User: The target is a type II toxin-antitoxin system RelE/ParE family toxin from Bacillaceae.

Target sequence: MEIKSNNDYEVIWIDRARIKLAEMSKFNIDPNLVFRRSLSLLSKDPKKVAYDLVNTDNDVGYEFNGYYWILINNVIVIYEVLDNENKVLVDASFFANTAWAHYVFWHIEPEDWDDIKF

Starting binder: GRRDQYTFPYDPDDGDDIEDIADALIALLESLGYEIYDEDTFNLGELTVIRIIAELPLGDDDDDDDDDPLLVLIILATRNPNTLTIVIIQ

The predicted pose of the binder on its target:
Amino acid sequence: MEIKSNNDYEVIWIDRARIKLAEMSKFNIDPNLVFRRSLSLLSKDPKKVAYDLVNTDNDVGYEFNGYYWILINNVIVIYEVLDNENKVLVDASFFANTAWAHYVFWHIEPEDWDDIKF
Amino acid sequence: GRRDQYTFPYDPDDGDDIEDIADALIALLESLGYEIYDEDTFNLGELTVIRIIAELPLGDDDDDDDDDPLLVLIILATRNPNTLTIVIIQ
Repeated sequence: MEIKSNNDYEVIWIDRARIKLAEMSKFNIDPNLVFRRSLSLLSKDPKKVAYDLVNTDNDVGYEFNGYYWILINNVIVIYEVLDNENKVLVDASFFANTAWAHYVFWHIEPEDWDDIKF
Repeated sequence: GRRDQYTFPYDPDDGDDIEDIADALIALLESLGYEIYDEDTFNLGELTVIRIIAELPLGDDDDDDDDDPLLVLIILATRNPNTLTIVIIQ
């Protein structure tokens, strides 16, 4: 069995995404743990580890359509892969246990459509 | 919930110190009756973060035993040097 390449991607979170991650302390999220795990998970094979590509009609979420996403400890991490630069750019993060996230990322229709308006 | 975000110039060479600013915010919160539940400092890469969680006890003068304390989350974040971002979530 061939061993996969040991070519690590540089994982870069934009500051806005880091600040949003820190805010998730209100949901009992450890932001440092999520950040460190994202560096480990996304540095190896970021396209393979992705849960899916974002694909939604939500008026806030659609700006991320076509970006990769992964779930880490109830945090959705949205990223793009720049193969020519060997980089992963984390553009956004969201708490996963909301009606909005269930709709945008898992396509679960809400019981009340007002619950997913920004 | 309410989220307010403020951005300030920040330069340690001019004497700016995120820990001093956090201490001043804590003193202000305490003067307003808040109790500091938690204060933690950590790094998300190059971004230094101080997180403050405070609560305003609902005293017996409100006589409402079903209410949770009012919680405030404050995030101070800086990347050396450039700006300090403060987020206040209520």

All structures and binding outcomes here are predictions, with no measurements behind them. What does the binder substitution Leu71→Thr do?

Model: Leu71, on strand 4, has no steady target contact. The substitution is predicted to impair binding. Thr71 makes no contact either, but the binder docks differently, perhaps because leucine supports its fold.

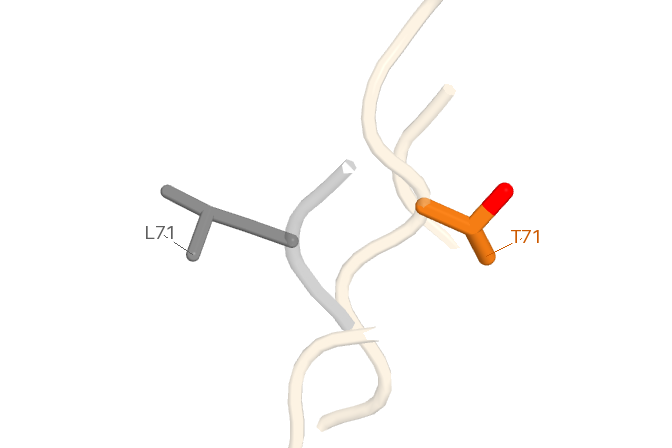
Leu71→Thr, with the old binder overlaid on the new pose: old side chain gray, new orange, and target residues blue when close enough to draw (none here). The close-ups each come from a single predicted structure, whose polar contacts are dashed; the discussion ignores those that don't recur across predictions.

User: What if Asp38→Lys accompanies Leu71→Thr?

Model: Asp38, on strand 2, also lacks steady target contact. The pair is computed to be strongly unfavorable against the baseline, still the starting design. No reliable binding arrangement emerges, which the contacts do not explain.

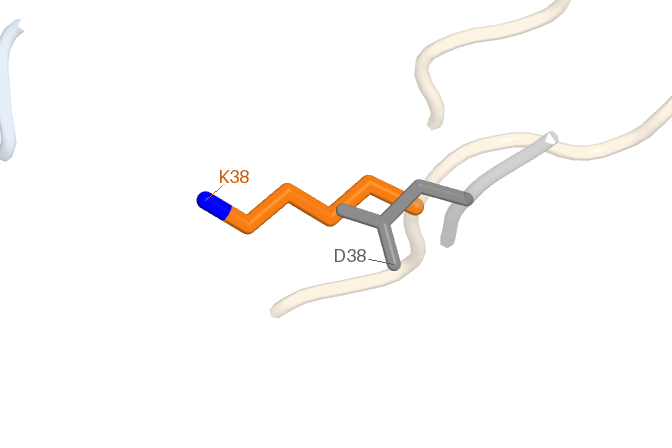
Asp38→Lys, overlaid on the baseline pose, with no target residue nearby.

User: And Arg51→Ala?

Model: Arg51, on strand 3, rests against target Ser25. Alanine is predicted to impair binding severely. The binder's placement becomes uncertain, suggesting that the long side chain helps seat it.

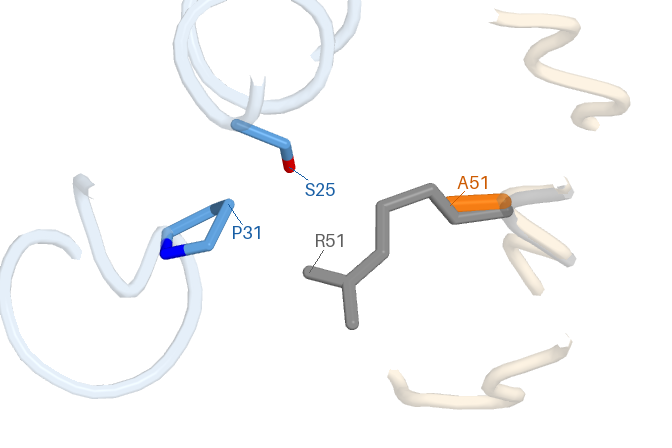
Arg51→Ala on the baseline pose, with target Ser25 and Pro31.

User: How does Ser31→Asp fare?

Model: Ser31 sits in the binder's helix, without lasting target contact. Predicted binding is essentially unchanged, so the baseline stays. Aspartate also stays clear of the target, which probably explains the tolerance.

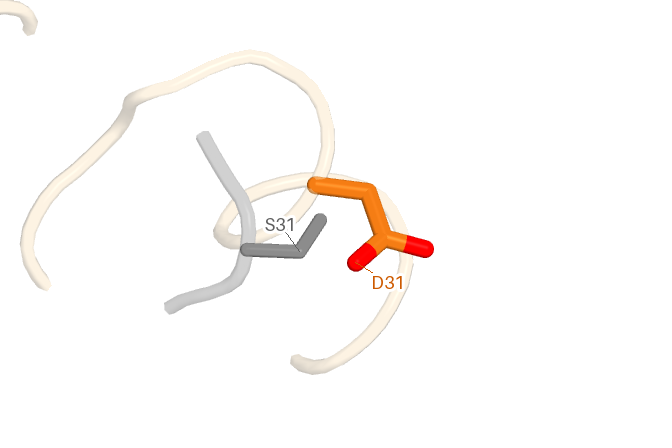
Ser31→Asp, with no target residue in range.

User: What about Arg51→Ala together with Leu71→Thr?

Model: Of the original residues, only Arg51 meets the target, at Ser25. This mutant is computed to be highly unfavorable. As with Arg51→Ala alone, it has no dependable pose, so threonine offers no rescue.

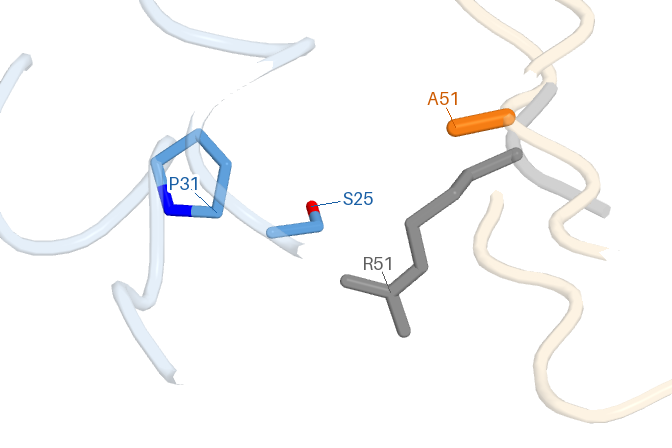
Arg51→Ala from the double mutant, on the baseline pose beside target Ser25 and Pro31.

User: What happens with Val87→Ile and Ile89→Leu?

Model: Both lie on strand 5, where Val87 grazes target Ile19 and Glu23, and Ile89 leans on Glu23. Together they are predicted to impair binding. The new side chains keep those contacts, but others shift. Binder Phe42, Leu47 and Val49 gain contact with target Ser25, Asp15 and Ala22, respectively. Binder Arg3 and Ile75 lose their packing against target Glu23 and Ala22, and binder Asn43 loses its backbone hydrogen bond to target Asn32. The losses may outweigh the gains.

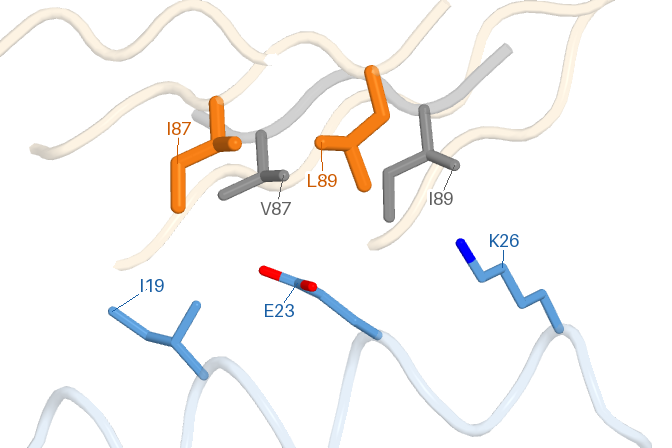
Val87→Ile and Ile89→Leu, with target Ile19, Glu23 and Lys26.

User: What does Arg51→Tyr do?

Model: It replaces the arginine lying against target Ser25, and is computed to be very unfavorable. The binder cannot be placed reliably. A rigid aromatic ring apparently cannot stand in for arginine's flexible, positively charged chain.

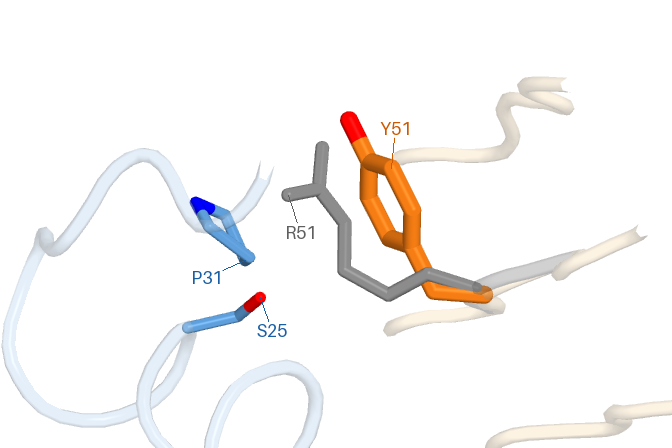
Arg51→Tyr on the baseline pose, with target Ser25 and Pro31.

User: And Glu39→Arg with Ile89→Leu?

Model: Glu39, on strand 2, has no steady target contact, while Ile89 touches target Glu23. The pair is predicted to improve binding and becomes the baseline. Leu89 still touches Glu23, and Arg39 finds no steady partner. Reducing the acidic binder's negative charge might help, as might leucine's shape, but neither substitution is isolated.

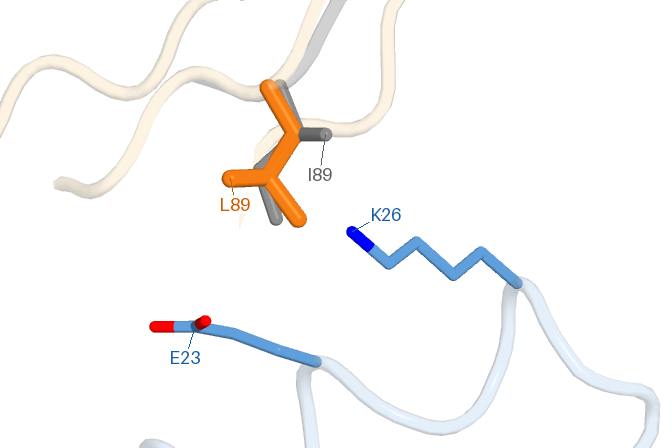
Ile89→Leu, with target Glu23 and Lys26.

User: From that baseline, what about Arg51→Tyr with Val87→Lys?

Model: Here Arg51 both touches and hydrogen-bonds to target Ser25, and Val87 rests on target Glu23. The combination is predicted to impair binding greatly. The binder moves: its Tyr51 hydrogen-bonds to the backbone of target Val49 and contacts target Tyr51 and Ile70. Its Lys87 meets target Tyr51 and forms a salt bridge with target Asp52. These contacts seem a poor exchange for the original ones.

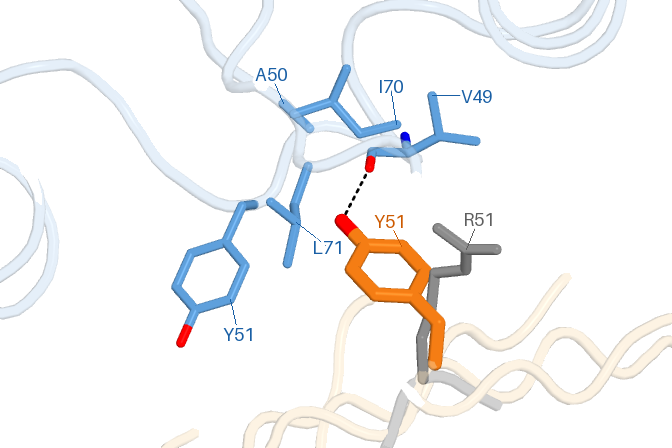
Arg51→Tyr, with the old binder overlaid on the new pose beside target Val49, Ala50, Tyr51, Ile70 and Leu71.

User: How do Leu47→Asn and Leu89→Glu fare together?

Model: Leu47, in a loop, lies against target Arg18, and Leu89 against target Glu23. The result is computed to be strongly unfavorable, with no trustworthy pose. Both positions lose hydrophobic surface, and Glu89 may repel Glu23, though the effects cannot be separated.

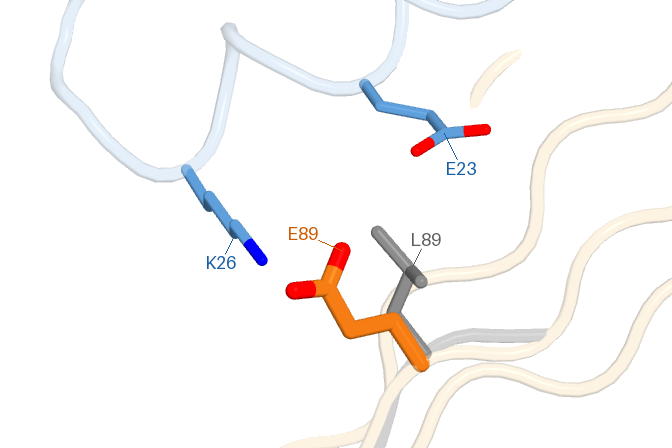
Leu89→Glu on the baseline pose, with target Glu23 and Lys26.

User: What about Leu44→Met?

Model: Loop residue Leu44 nestles among target Arg18, Pro31, Asn32 and Phe35, with a backbone hydrogen bond to Arg18. Methionine is predicted to impair binding sharply. It keeps the hydrogen bond and the Arg18 and Phe35 contacts, but trades Pro31 and Asn32 for target Ala22. Branched leucine probably fills this patch better than an unbranched chain.

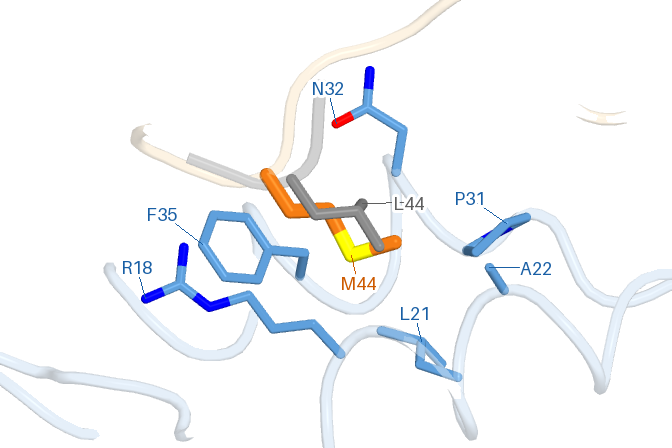
Leu44→Met, with target Arg18, Leu21, Ala22, Pro31, Asn32 and Phe35.

User: And Leu47→Asp with Leu89→Arg?

Model: These leucines touch target Arg18 and Glu23, respectively. Replacing both is computed to be highly unfavorable, and the docking becomes uncertain. Although each new charge complements its target neighbor, nonpolar packing along those side chains may matter more, at one position or both.

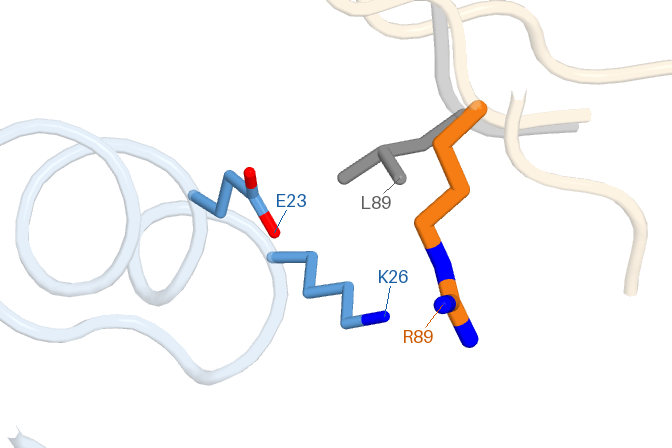
Leu89→Arg on the baseline pose, with target Glu23 and Lys26.

User: What does Leu71→Thr do on the current baseline?

Model: Leu71 still has no steady target partner. Once more, threonine is predicted to impair binding. The pose changes without Thr71 engaging the target, again suggesting an indirect effect.

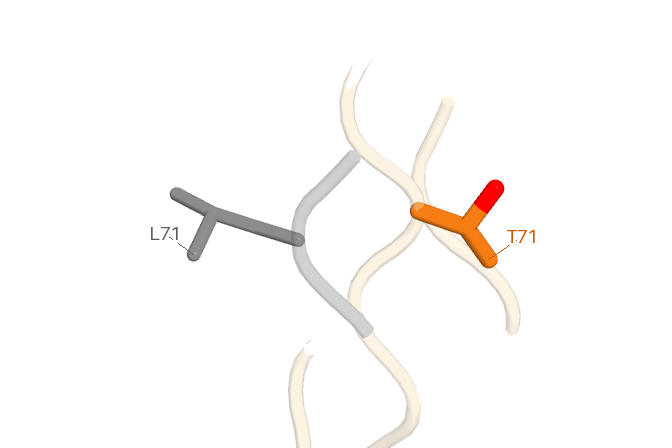
Leu71→Thr, with the old binder overlaid on the new pose and no target residue nearby.

User: How about Leu47→Ile?

Model: Leu47 rests on target Arg18, and its isomer is computed to be unfavorable. Ile47 keeps that contact, while binder Leu44 and Val49 gain target Leu21 and Ala22. However, binder Arg51 loses its hydrogen bond to target Ser25, and binder Leu73 and Ala77 lose target Glu23 and Ile19. Branching nearer the backbone may nudge the sheet out of place.

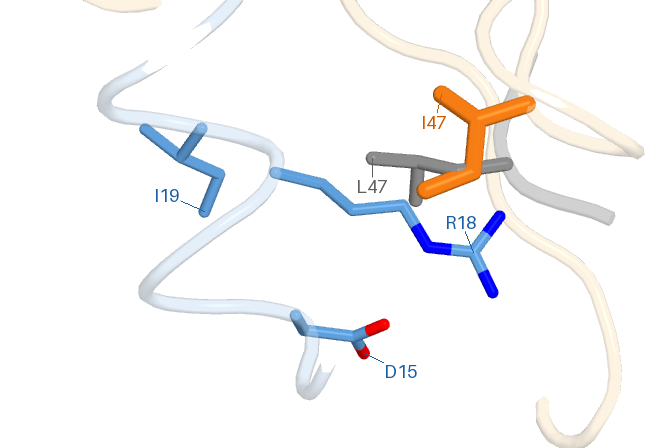
Leu47→Ile, with target Asp15, Arg18 and Ile19.

User: And Tyr10→Leu?

Model: Tyr10 is a loop residue without steady target contact. The substitution is computed to be roughly neutral and is not kept. Leu10 also stays off the interface. Binder Arg3 comes near the similarly charged target Lys20, apparently at little cost.

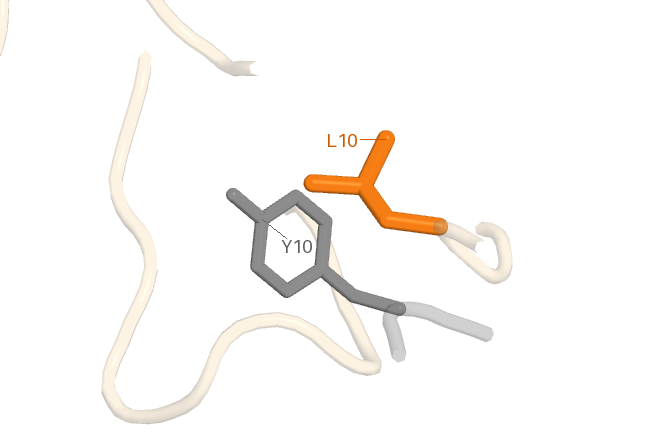
Tyr10→Leu, with no target residue in range.

User: What happens with Phe42→Leu?

Model: In the baseline, loop residue Phe42 touches target Pro31. Leucine is predicted to improve binding, and this mutant becomes the baseline. Leu42 reaches target Ala22 as well as Pro31. Binder Leu47 gains target Asp15, binder Ile75 loses target Glu23, and binder Arg3 approaches target Lys20. The smaller hydrophobic side chain may let the loop settle more snugly.

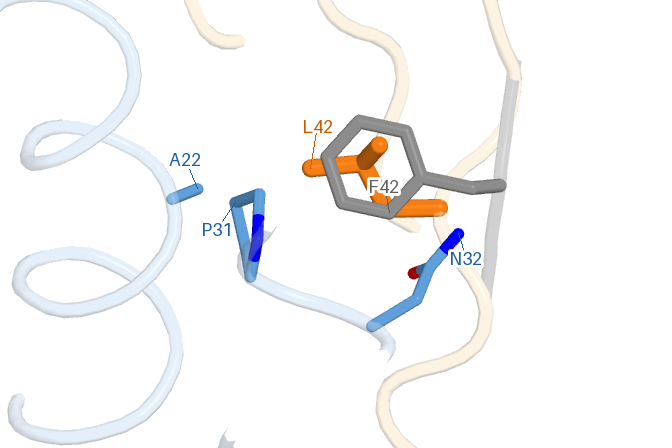
Phe42→Leu, with target Ala22, Pro31 and Asn32.

User: What about Leu73→Val?

Model: Leu73, on strand 4, contacts target Glu23 and Ser25. Shortening it is predicted to impair binding severely. No convincing pose remains, perhaps because valine cannot reach across to the target helix.

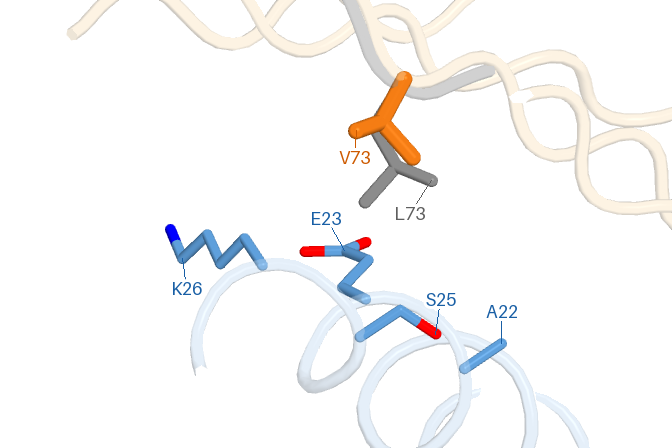
Leu73→Val on the baseline pose, with target Ala22, Glu23, Ser25 and Lys26.

User: Which design is best overall?

Model: The one carrying Glu39→Arg, Phe42→Leu and Ile89→Leu. Its predicted binding is far better than the starting design's, and its interface is modelled with confidence.

Final binder: GRRDQYTFPYDPDDGDDIEDIADALIALLESLGYEIYDRDTLNLGELTVIRIIAELPLGDDDDDDDDDPLLVLIILATRNPNTLTIVILQ

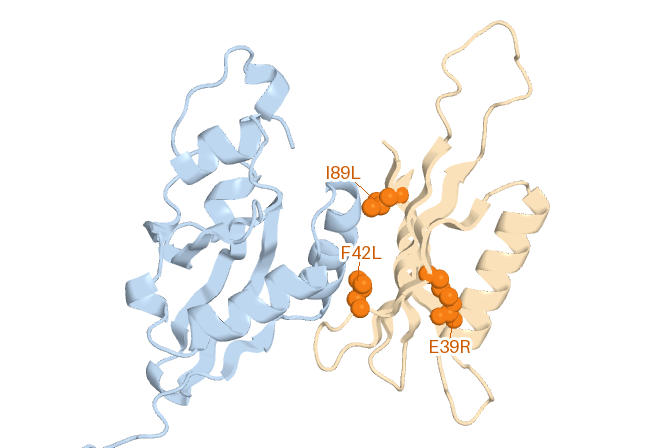
The final complex, with the target pale blue, the binder pale orange and the substituted side chains as orange spheres.

User: What does this target want from a binder?

Model: The predictions favor a largely hydrophobic loop and sheet covering the target's helical surface between Asp15 and Phe35. In the binder's loop, they favor leucine at 42 against target Ala22 and Pro31, at 44 against Arg18, Pro31 and Phe35, and at 47 against Asp15 and Arg18. Binder Asn43 and Leu44 add backbone hydrogen bonds to target Asn32 and Arg18.

On the binder's sheet, Leu73, Val87 and Leu89 surround target Glu23, Ile75 covers target Ala22, and Ala77 and Thr85 meet target Ile19. Arginine is favored at 51, where it hydrogen-bonds to target Ser25. Binder Arg3 and Arg79 form salt bridges with target Glu23 and Asp15, though no mutant tests their worth.

The predictions disfavor alanine or tyrosine at 51, polar or charged pairs at 47 and 89, and threonine at 71, even though it lies off the interface. Shape appears to matter alongside hydrophobicity: methionine at 44, isoleucine at 47 and valine at 73 are all conservative replacements for leucine, and each is computed to be unfavorable.